# Antibody variants against a DUF4286 domain-containing protein

The target is a DUF4286 domain-containing protein from Bacteroidota.

Target sequence: MIVFNNTIKIDPFIEEAWLQWLIQEHIPEIMALGLFTEWKMFRLLEQDDTEGMTFVIQYFAPSLENYYQFTEEFAPALQRRSFDKWGDRFIAFRTIMEVVH

Starting antibody Fv, numbered sequentially along each chain: VH: QVQLVQSGAEVKKPGASVKVSCKASGYTFTDGGIHWVRQAPGQGLEWMGRILLRSGFTKYAPRLQDRVTMTRDTSTSTVYMELSSLRSEDTAVYYCARYYAYSYDKGFLFDYWGQGTTVTVSS VL: DVVMTQSPLSLPVTLGQPASISCKSSQSLSPTALKLLTNWFQQRPGQSPRRLIYKLSNRDSGVPDRFSGSGSGTDFTLKISRVEAEDVGVYYCMQSLKGLPTFGQGTRLEIK

All structures and outcomes here come from computation, not from laboratory measurement.

## CDR-H2

Problem: My colleague and I disagree over whether the VH Leu52→Gln variant binds more poorly than its parent sequence, the starting design. What is predicted?

Solution: It is predicted to bind more poorly, so leucine stays. VH Leu52 nestles against target Tyr68, Gln69, Glu72 and Glu73, whereas the glutamine variant cannot be placed reliably on the target. These polar target residues also offer an aromatic ring and stretches of hydrocarbon, which probably suit leucine better than an amide.

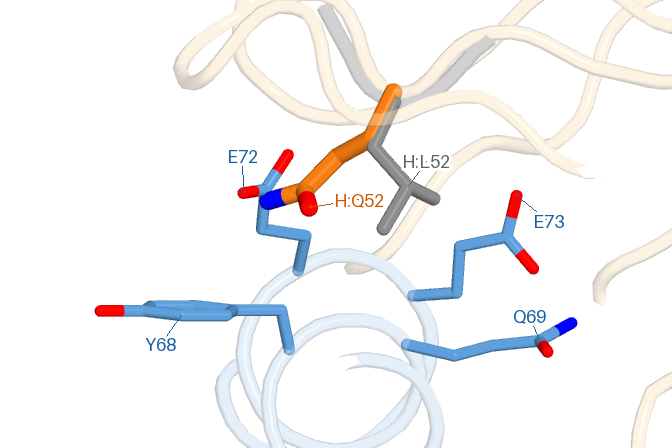
VH Leu52→Gln is overlaid on the parent pose, with the old side chain gray, the new one orange, and target Tyr68, Gln69, Glu72 and Glu73 blue. Throughout, dashed lines are the polar contacts of just the one model drawn; the text counts only contacts that most of the models share.

Problem: State whether VH Leu52→Val is predicted to be favourable or unfavourable for binding.

Solution: Unfavourable, and the parent sequence is kept. Leucine's packing gives way to an uncertain binding arrangement. Valine is also nonpolar but is shorter and branches nearer the backbone, which suggests that reach and shape matter here too.

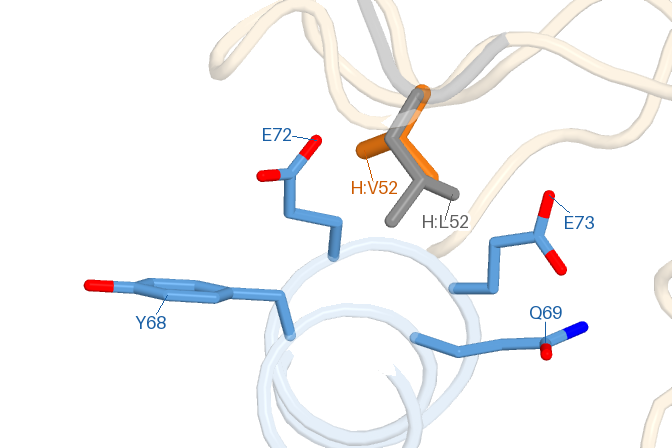
VH Leu52→Val is overlaid on the parent pose beside target Tyr68, Gln69, Glu72 and Glu73.

## CDR-H3

Problem: I need a binder at least as good as the parent sequence. Does the variant with VH Ala101→Ile and VH Leu109→Gly clear that bar?

Solution: Yes, it is predicted to surpass it, and it becomes the parent sequence. VH Ala101 lies against target Glu73 and Pro76 and shares a backbone hydrogen bond with target Ala77; isoleucine only packs against Ala77. Neither residue at VH 109 touches the target consistently.

Nearby, VH Phe108 shifts from target Ala77 to Leu33, while VH Tyr99 and Tyr102 lose their packing with target Glu73 and Pro76, respectively. These contacts do not readily explain the gain, and neither mutation can be credited alone.

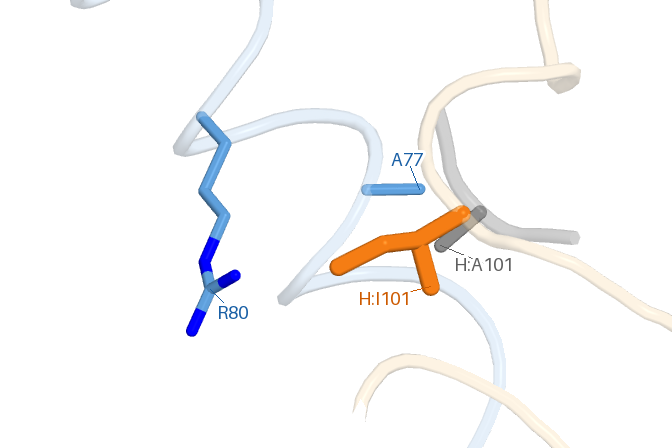
VH Ala101→Ile appears near target Ala77 and Arg80, with the old binder overlaid on the new pose.

Problem: What is the expected affinity change for the VH Tyr104→Arg variant?

Solution: A large decrease is expected, so the mutation is dropped. VH Tyr104 rests on target Ala77, Leu78 and Arg81, and no dependable pose emerges with arginine. A positive charge is plausibly unwelcome beside target Arg81 and a poor substitute for the ring's packing surface.

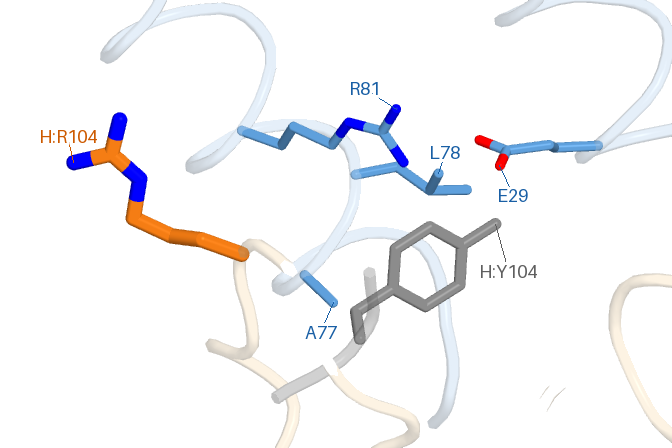
VH Tyr104→Arg is overlaid on the parent pose among target Glu29, Ala77, Leu78 and Arg81.

## CDR-L1

Problem: Relative to the parent sequence, is the variant with VL Thr32→Trp and VL Leu36→Tyr a tighter or a looser binder?

Solution: Far looser, by prediction, and neither mutation is kept. VL Thr32 contacts target Pro28, and VL Leu36 just grazes target Glu29, Ala32 and Leu33. The variant's placement is uncertain. Larger aromatic side chains may crowd this target helix, though either mutation or both could be responsible.

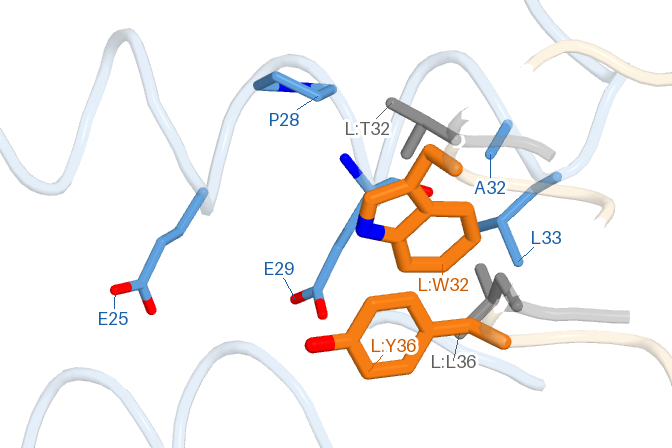
VL Thr32→Trp and Leu36→Tyr are overlaid on the parent pose along target Glu25, Pro28, Glu29, Ala32 and Leu33.

## CDR-L3 and CDR-H3

Problem: In which direction does modelled binding move with VL Lys98→Ile?

Solution: Sharply downward, so lysine stays. VL Lys98 makes backbone hydrogen bonds with target Leu33 and Gln69 and lies along the target loop at Gly34 and Leu35. The isoleucine variant has no well-defined pose. Backbone bonds do not require lysine in principle, but its flexible, polar-tipped side chain may help the loop sit where they can form.

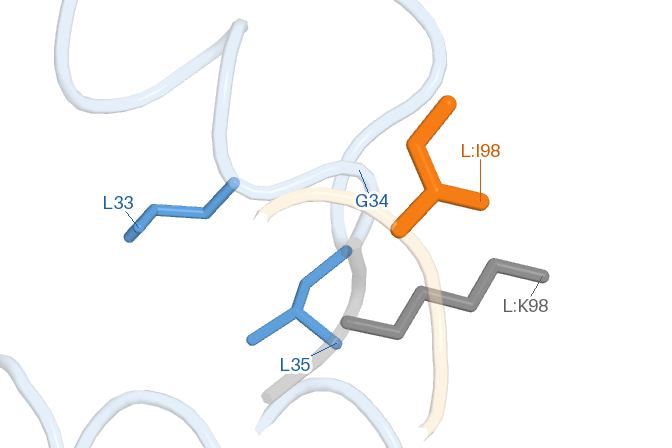
VL Lys98→Ile is overlaid on the parent pose beside target Leu33, Gly34 and Leu35.

Problem: One colleague expects VH Tyr102→Arg with VH Tyr104→Trp to weaken binding, and another expects the opposite. Whom does the prediction support?

Solution: The first: predicted binding is far weaker, and the pair is discarded. VH Tyr102 packs against and hydrogen-bonds to target Arg80, while VH Tyr104 covers target Ala77, Leu78 and Arg81. The variant cannot be positioned with confidence. Repulsion between arginines and the bulk of tryptophan are both plausible causes, which this variant cannot separate.

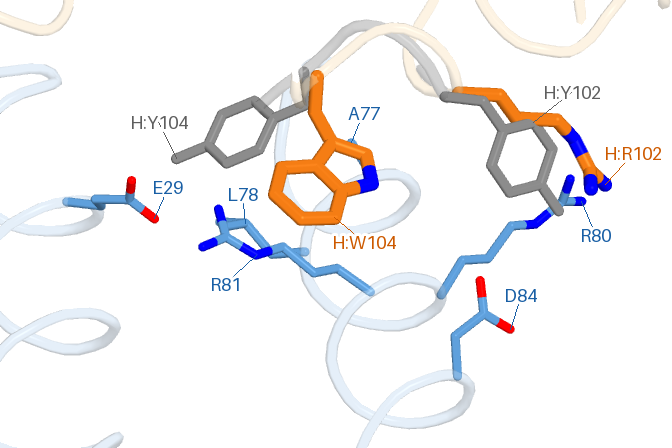
VH Tyr102→Arg and Tyr104→Trp are overlaid on the parent pose near target Glu29, Ala77, Leu78, Arg80, Arg81 and Asp84.

Problem: State whether VL Lys98→Leu is favourable or unfavourable for computed binding.

Solution: Strongly unfavourable, and the parent sequence stands. Lysine's contacts around target Leu33, Gly34, Leu35 and Gln69 again give way to an unreliable pose. Leucine branches farther from the backbone than isoleucine, so the likelier problem is what they share: a shorter, wholly nonpolar side chain.

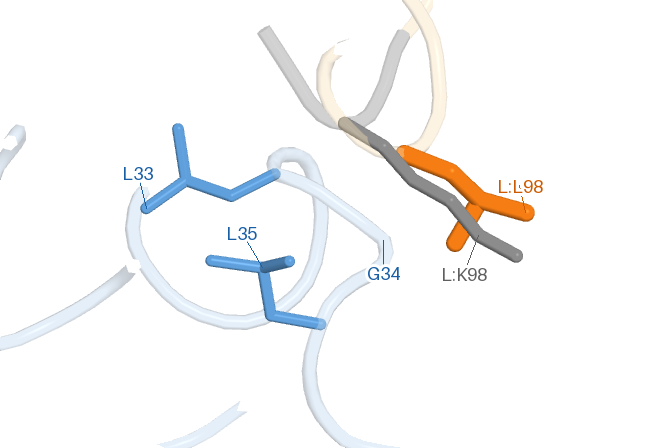
VL Lys98→Leu is shown with target Leu33, Gly34 and Leu35.

Problem: Does the VH Tyr104→Asn variant meet a requirement to bind at least as well as the parent sequence?

Solution: No, it is predicted to fall far short and is set aside. No trustworthy pose is found. Asparagine can form hydrogen bonds, but it is probably too short and polar to replace tyrosine against target Ala77, Leu78 and Arg81.

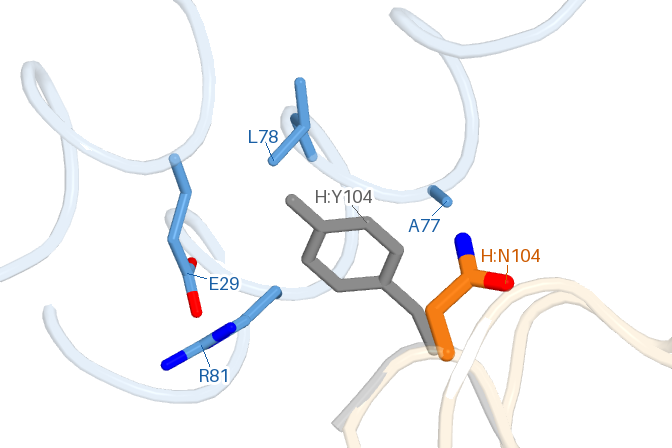
VH Tyr104→Asn is overlaid on the parent pose among target Glu29, Ala77, Leu78 and Arg81.

## CDR-H2 and CDR-L1

Problem: What affinity change is expected for the VH Phe57→Ser variant?

Solution: An increase is expected, and this variant becomes the parent sequence. Phenylalanine presses against target Glu72, whereas serine hydrogen-bonds to it. VH Tyr99 also regains its packing with target Glu73. A small polar residue seems to fit beside this acidic stretch better than a bulky ring.

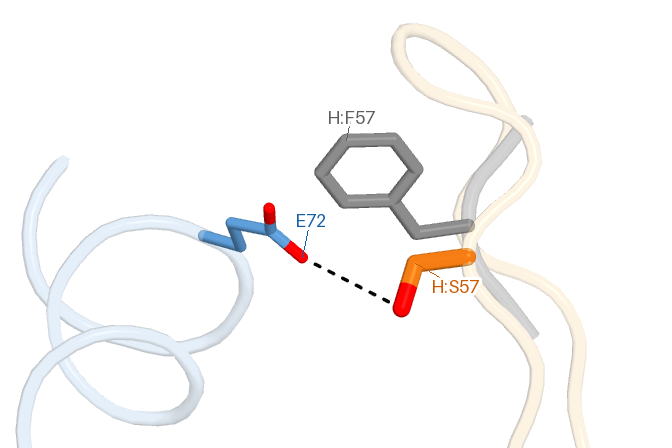
VH Phe57→Ser is shown beside target Glu72.

Problem: Does the VL Ala33→Val variant bind more tightly or more loosely than the parent sequence?

Solution: Much more loosely in the prediction, so alanine stays. Both side chains touch target Ala32, so the contacts alone do not explain the loss. There may be room for little more than a methyl group against this helix.

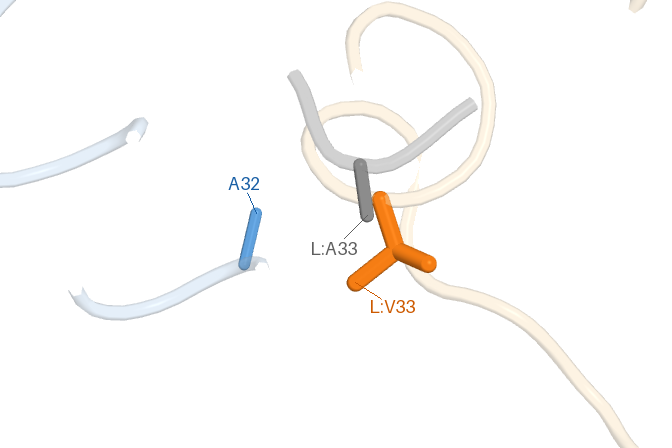
VL Ala33→Val is shown beside target Ala32.

## CDR-H3 and CDR-H2

Problem: Which way does predicted binding move with VH Tyr104→Phe?

Solution: Downward, and tyrosine is retained. In the current parent sequence, VH Tyr104 lies against target Ala77, Arg80 and Arg81 and hydrogen-bonds to target Asp84. Phenylalanine lacks that bond and contacts target Leu33, Phe74, Ala77, Leu78 and Arg81.

VL Leu36 also loses its contact with target Glu29, while VL Lys55 no longer sits near the like charge of target Arg81. The hydroxyl appears to be worth more than the added nonpolar packing and any relief from repulsion.

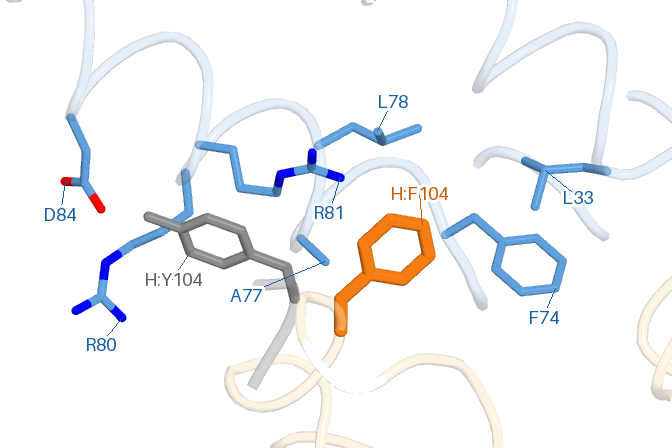
VH Tyr104→Phe is shown among target Leu33, Phe74, Ala77, Leu78, Arg80, Arg81 and Asp84.

Problem: My colleague asks whether the VH Phe108→Glu variant binds more strongly or more poorly than the parent sequence. What is your opinion?

Solution: It is predicted to bind far more poorly and is not carried forward. VH Phe108 sits in a hydrophobic patch formed by target Leu33, Phe74 and Leu78; with glutamate, the complex is poorly defined. Putting a carboxylate there would probably sacrifice packing and strip water from a charge.

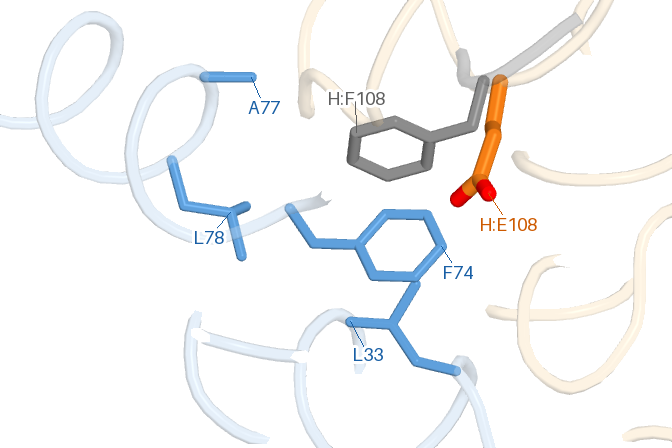
VH Phe108→Glu is overlaid on the parent pose against target Leu33, Phe74, Ala77 and Leu78.

Problem: Is VH Ser57→Tyr favourable or unfavourable for modelled binding?

Solution: Strongly unfavourable, so serine stays. Tyrosine trades serine's hydrogen bond to target Glu72 for packing against target Glu65 and Tyr68. VH Ser55 gains a hydrogen bond to target Glu72, but VH Tyr102 and VL Thr32 lose their packing with target Arg80 and Pro28, respectively. These distant losses suggest that the ring shifts the whole binder. Both aromatic residues seen at VH 57 rank below serine.

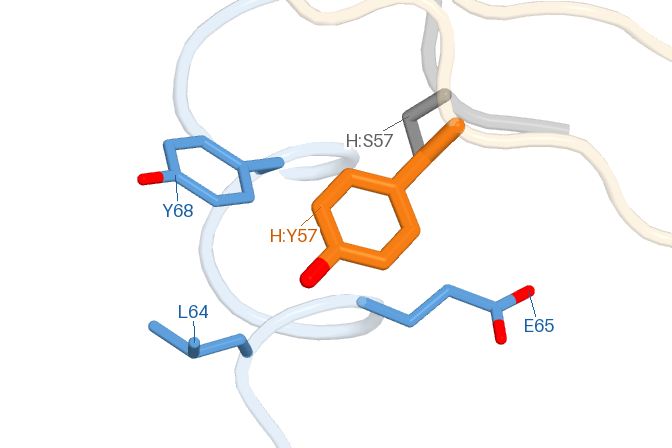
VH Ser57→Tyr appears near target Leu64, Glu65 and Tyr68, with the old binder overlaid on the new pose.

Problem: I need to match or exceed the parent sequence. Does the VH Tyr104→Val variant qualify?

Solution: No, its predicted binding falls short, and the parent sequence is unchanged. Valine still touches target Ala77 and Arg81 but loses tyrosine's packing with Arg80 and hydrogen bond to Asp84. VL Leu36 also comes off target Glu29. A short nonpolar residue seems to do only part of tyrosine's job.

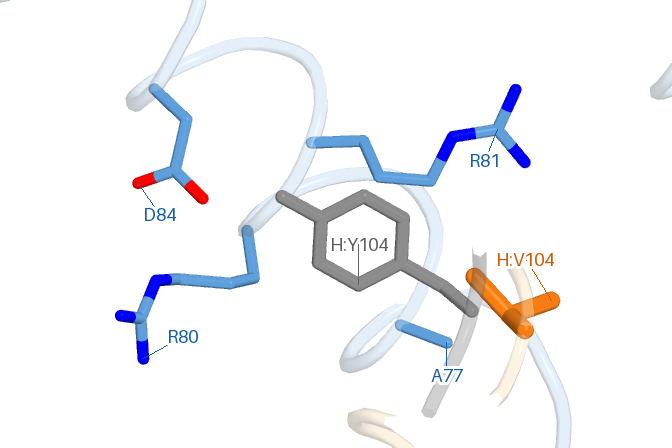
VH Tyr104→Val is shown with target Ala77, Arg80, Arg81 and Asp84.

Problem: How is affinity expected to change with VH Arg50→Trp?

Solution: It is expected to fall steeply, so arginine remains. VH Arg50 forms a salt bridge with target Glu73, and the tryptophan variant yields no convincing pose. A rigid, uncharged ring probably fits badly where a flexible polar side chain meets the target.

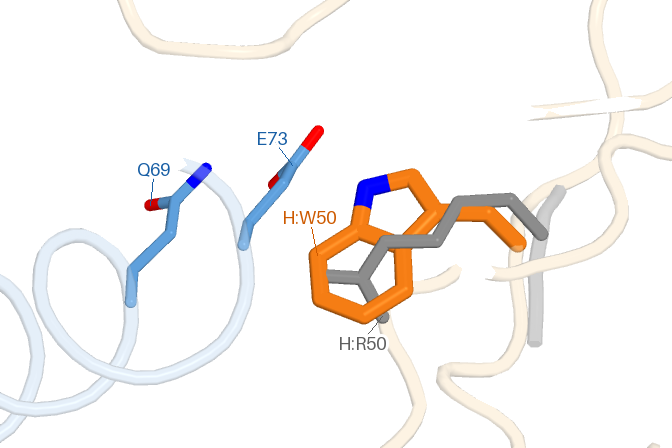
VH Arg50→Trp is shown with target Gln69 and Glu73.

Problem: Relative to the parent sequence, is the VH Ile101→Ala variant a tighter or a looser binder?

Solution: Tighter, by prediction, and it becomes the parent sequence. Isoleucine leans on target Pro76 and Ala77, whereas alanine only brushes target Glu73 and Ala77. Hydrogen bonds appear between the backbones of VH Gly32 and target Glu72, between VH His35 and target Glu73, and between VH Arg50 and target Gln69. The VH Arg50 salt bridge is lost, as are hydrogen bonds from VH Ser57 to target Glu72 and from VH Tyr99 to the target Glu73 backbone.

The smaller residue may let VH settle better against the helix. Because this restores the starting alanine, it hints that VH Leu109→Gly drives the earlier paired gain, although that mutation is never tested alone.

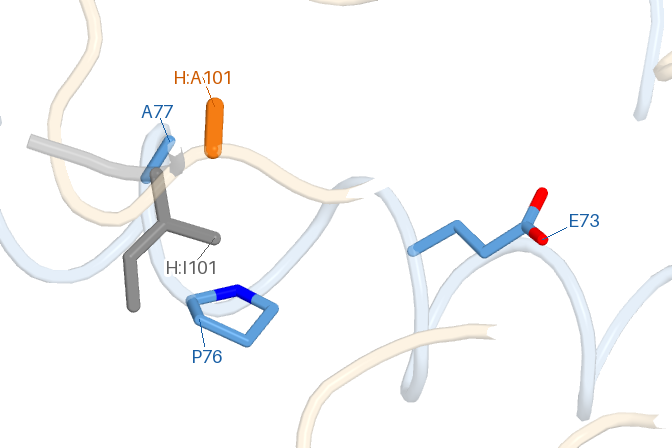
VH Ile101→Ala is shown with target Glu73, Pro76 and Ala77.

Problem: In which direction does computed binding move with VH Tyr99→His and VH Tyr100→Asn together?

Solution: Far downward, and neither is kept. Histidine preserves the packing of VH Tyr99 against target Glu73 and Phe74 and adds a hydrogen bond to the Glu73 backbone. Asparagine gives up the contact of VH Tyr100 with target Pro76 and scarcely reaches target Glu73.

The hydrogen bonds just gained by VH Gly32, His35 and Arg50 disappear, while VH Arg50 regains its salt bridge and VH Lys59 bonds to target Gln69. Lost ring packing or the rearranged polar network may explain the drop, but neither mutation can be singled out.

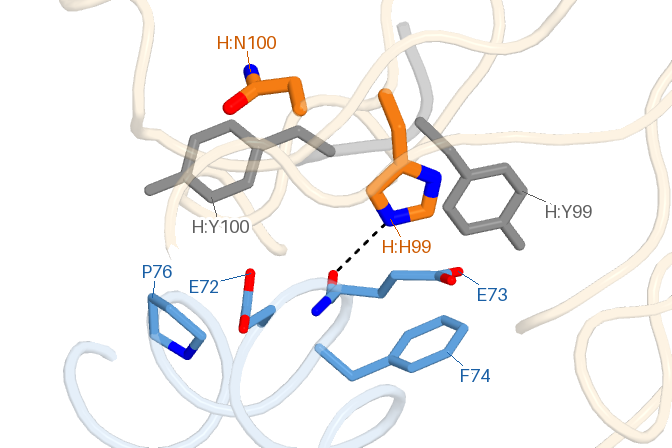
VH Tyr99→His and Tyr100→Asn are shown with target Glu72, Glu73, Phe74 and Pro76.

## The whole interface

The best design is the parent sequence left by VH Ile101→Ala. It differs from the start only by VH Phe57→Ser and VH Leu109→Gly, has a confidently modelled interface, and is predicted to bind far better.

Final sequence: VH: QVQLVQSGAEVKKPGASVKVSCKASGYTFTDGGIHWVRQAPGQGLEWMGRILLRSGSTKYAPRLQDRVTMTRDTSTSTVYMELSSLRSEDTAVYYCARYYAYSYDKGFGFDYWGQGTTVTVSS VL: DVVMTQSPLSLPVTLGQPASISCKSSQSLSPTALKLLTNWFQQRPGQSPRRLIYKLSNRDSGVPDRFSGSGSGTDFTLKISRVEAEDVGVYYCMQSLKGLPTFGQGTRLEIK

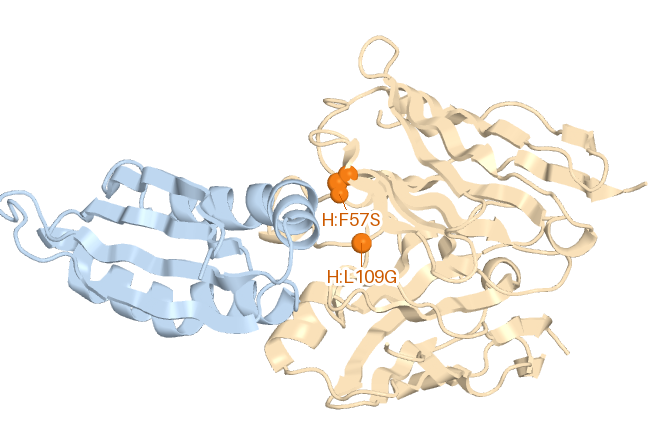
The final complex shows the target in pale blue and the binder in pale orange, with side chains that differ from the start as orange spheres.

Along the target helix bearing Tyr68, Gln69, Glu72 and Glu73, the predictions favour leucine at VH 52, surrounded by hydrogen-bonding partners such as VH His35, Arg50 and Ser55. They prefer small residues at VH 57 and 101, serine and alanine respectively. Support for glycine at VH 109 is indirect.

From target Phe74 to Arg81, they favour aromatic side chains: VH Phe108 on the hydrophobic patch, the VH Tyr99 and Tyr100 pair, and VH Tyr104. That last tyrosine outranks every replacement tried, and in the final model it combines packing with hydrogen bonds to target Glu29 and Arg81. Around target Ala32 to Gly34, they favour a compact VL Ala33 and a flexible VL Lys98.

The predictions argue against rings at VH 50 or 57, a charge in place of the ring at VH 104 or 108, extra bulk in CDR-L1, and branched hydrocarbon side chains at VL 98.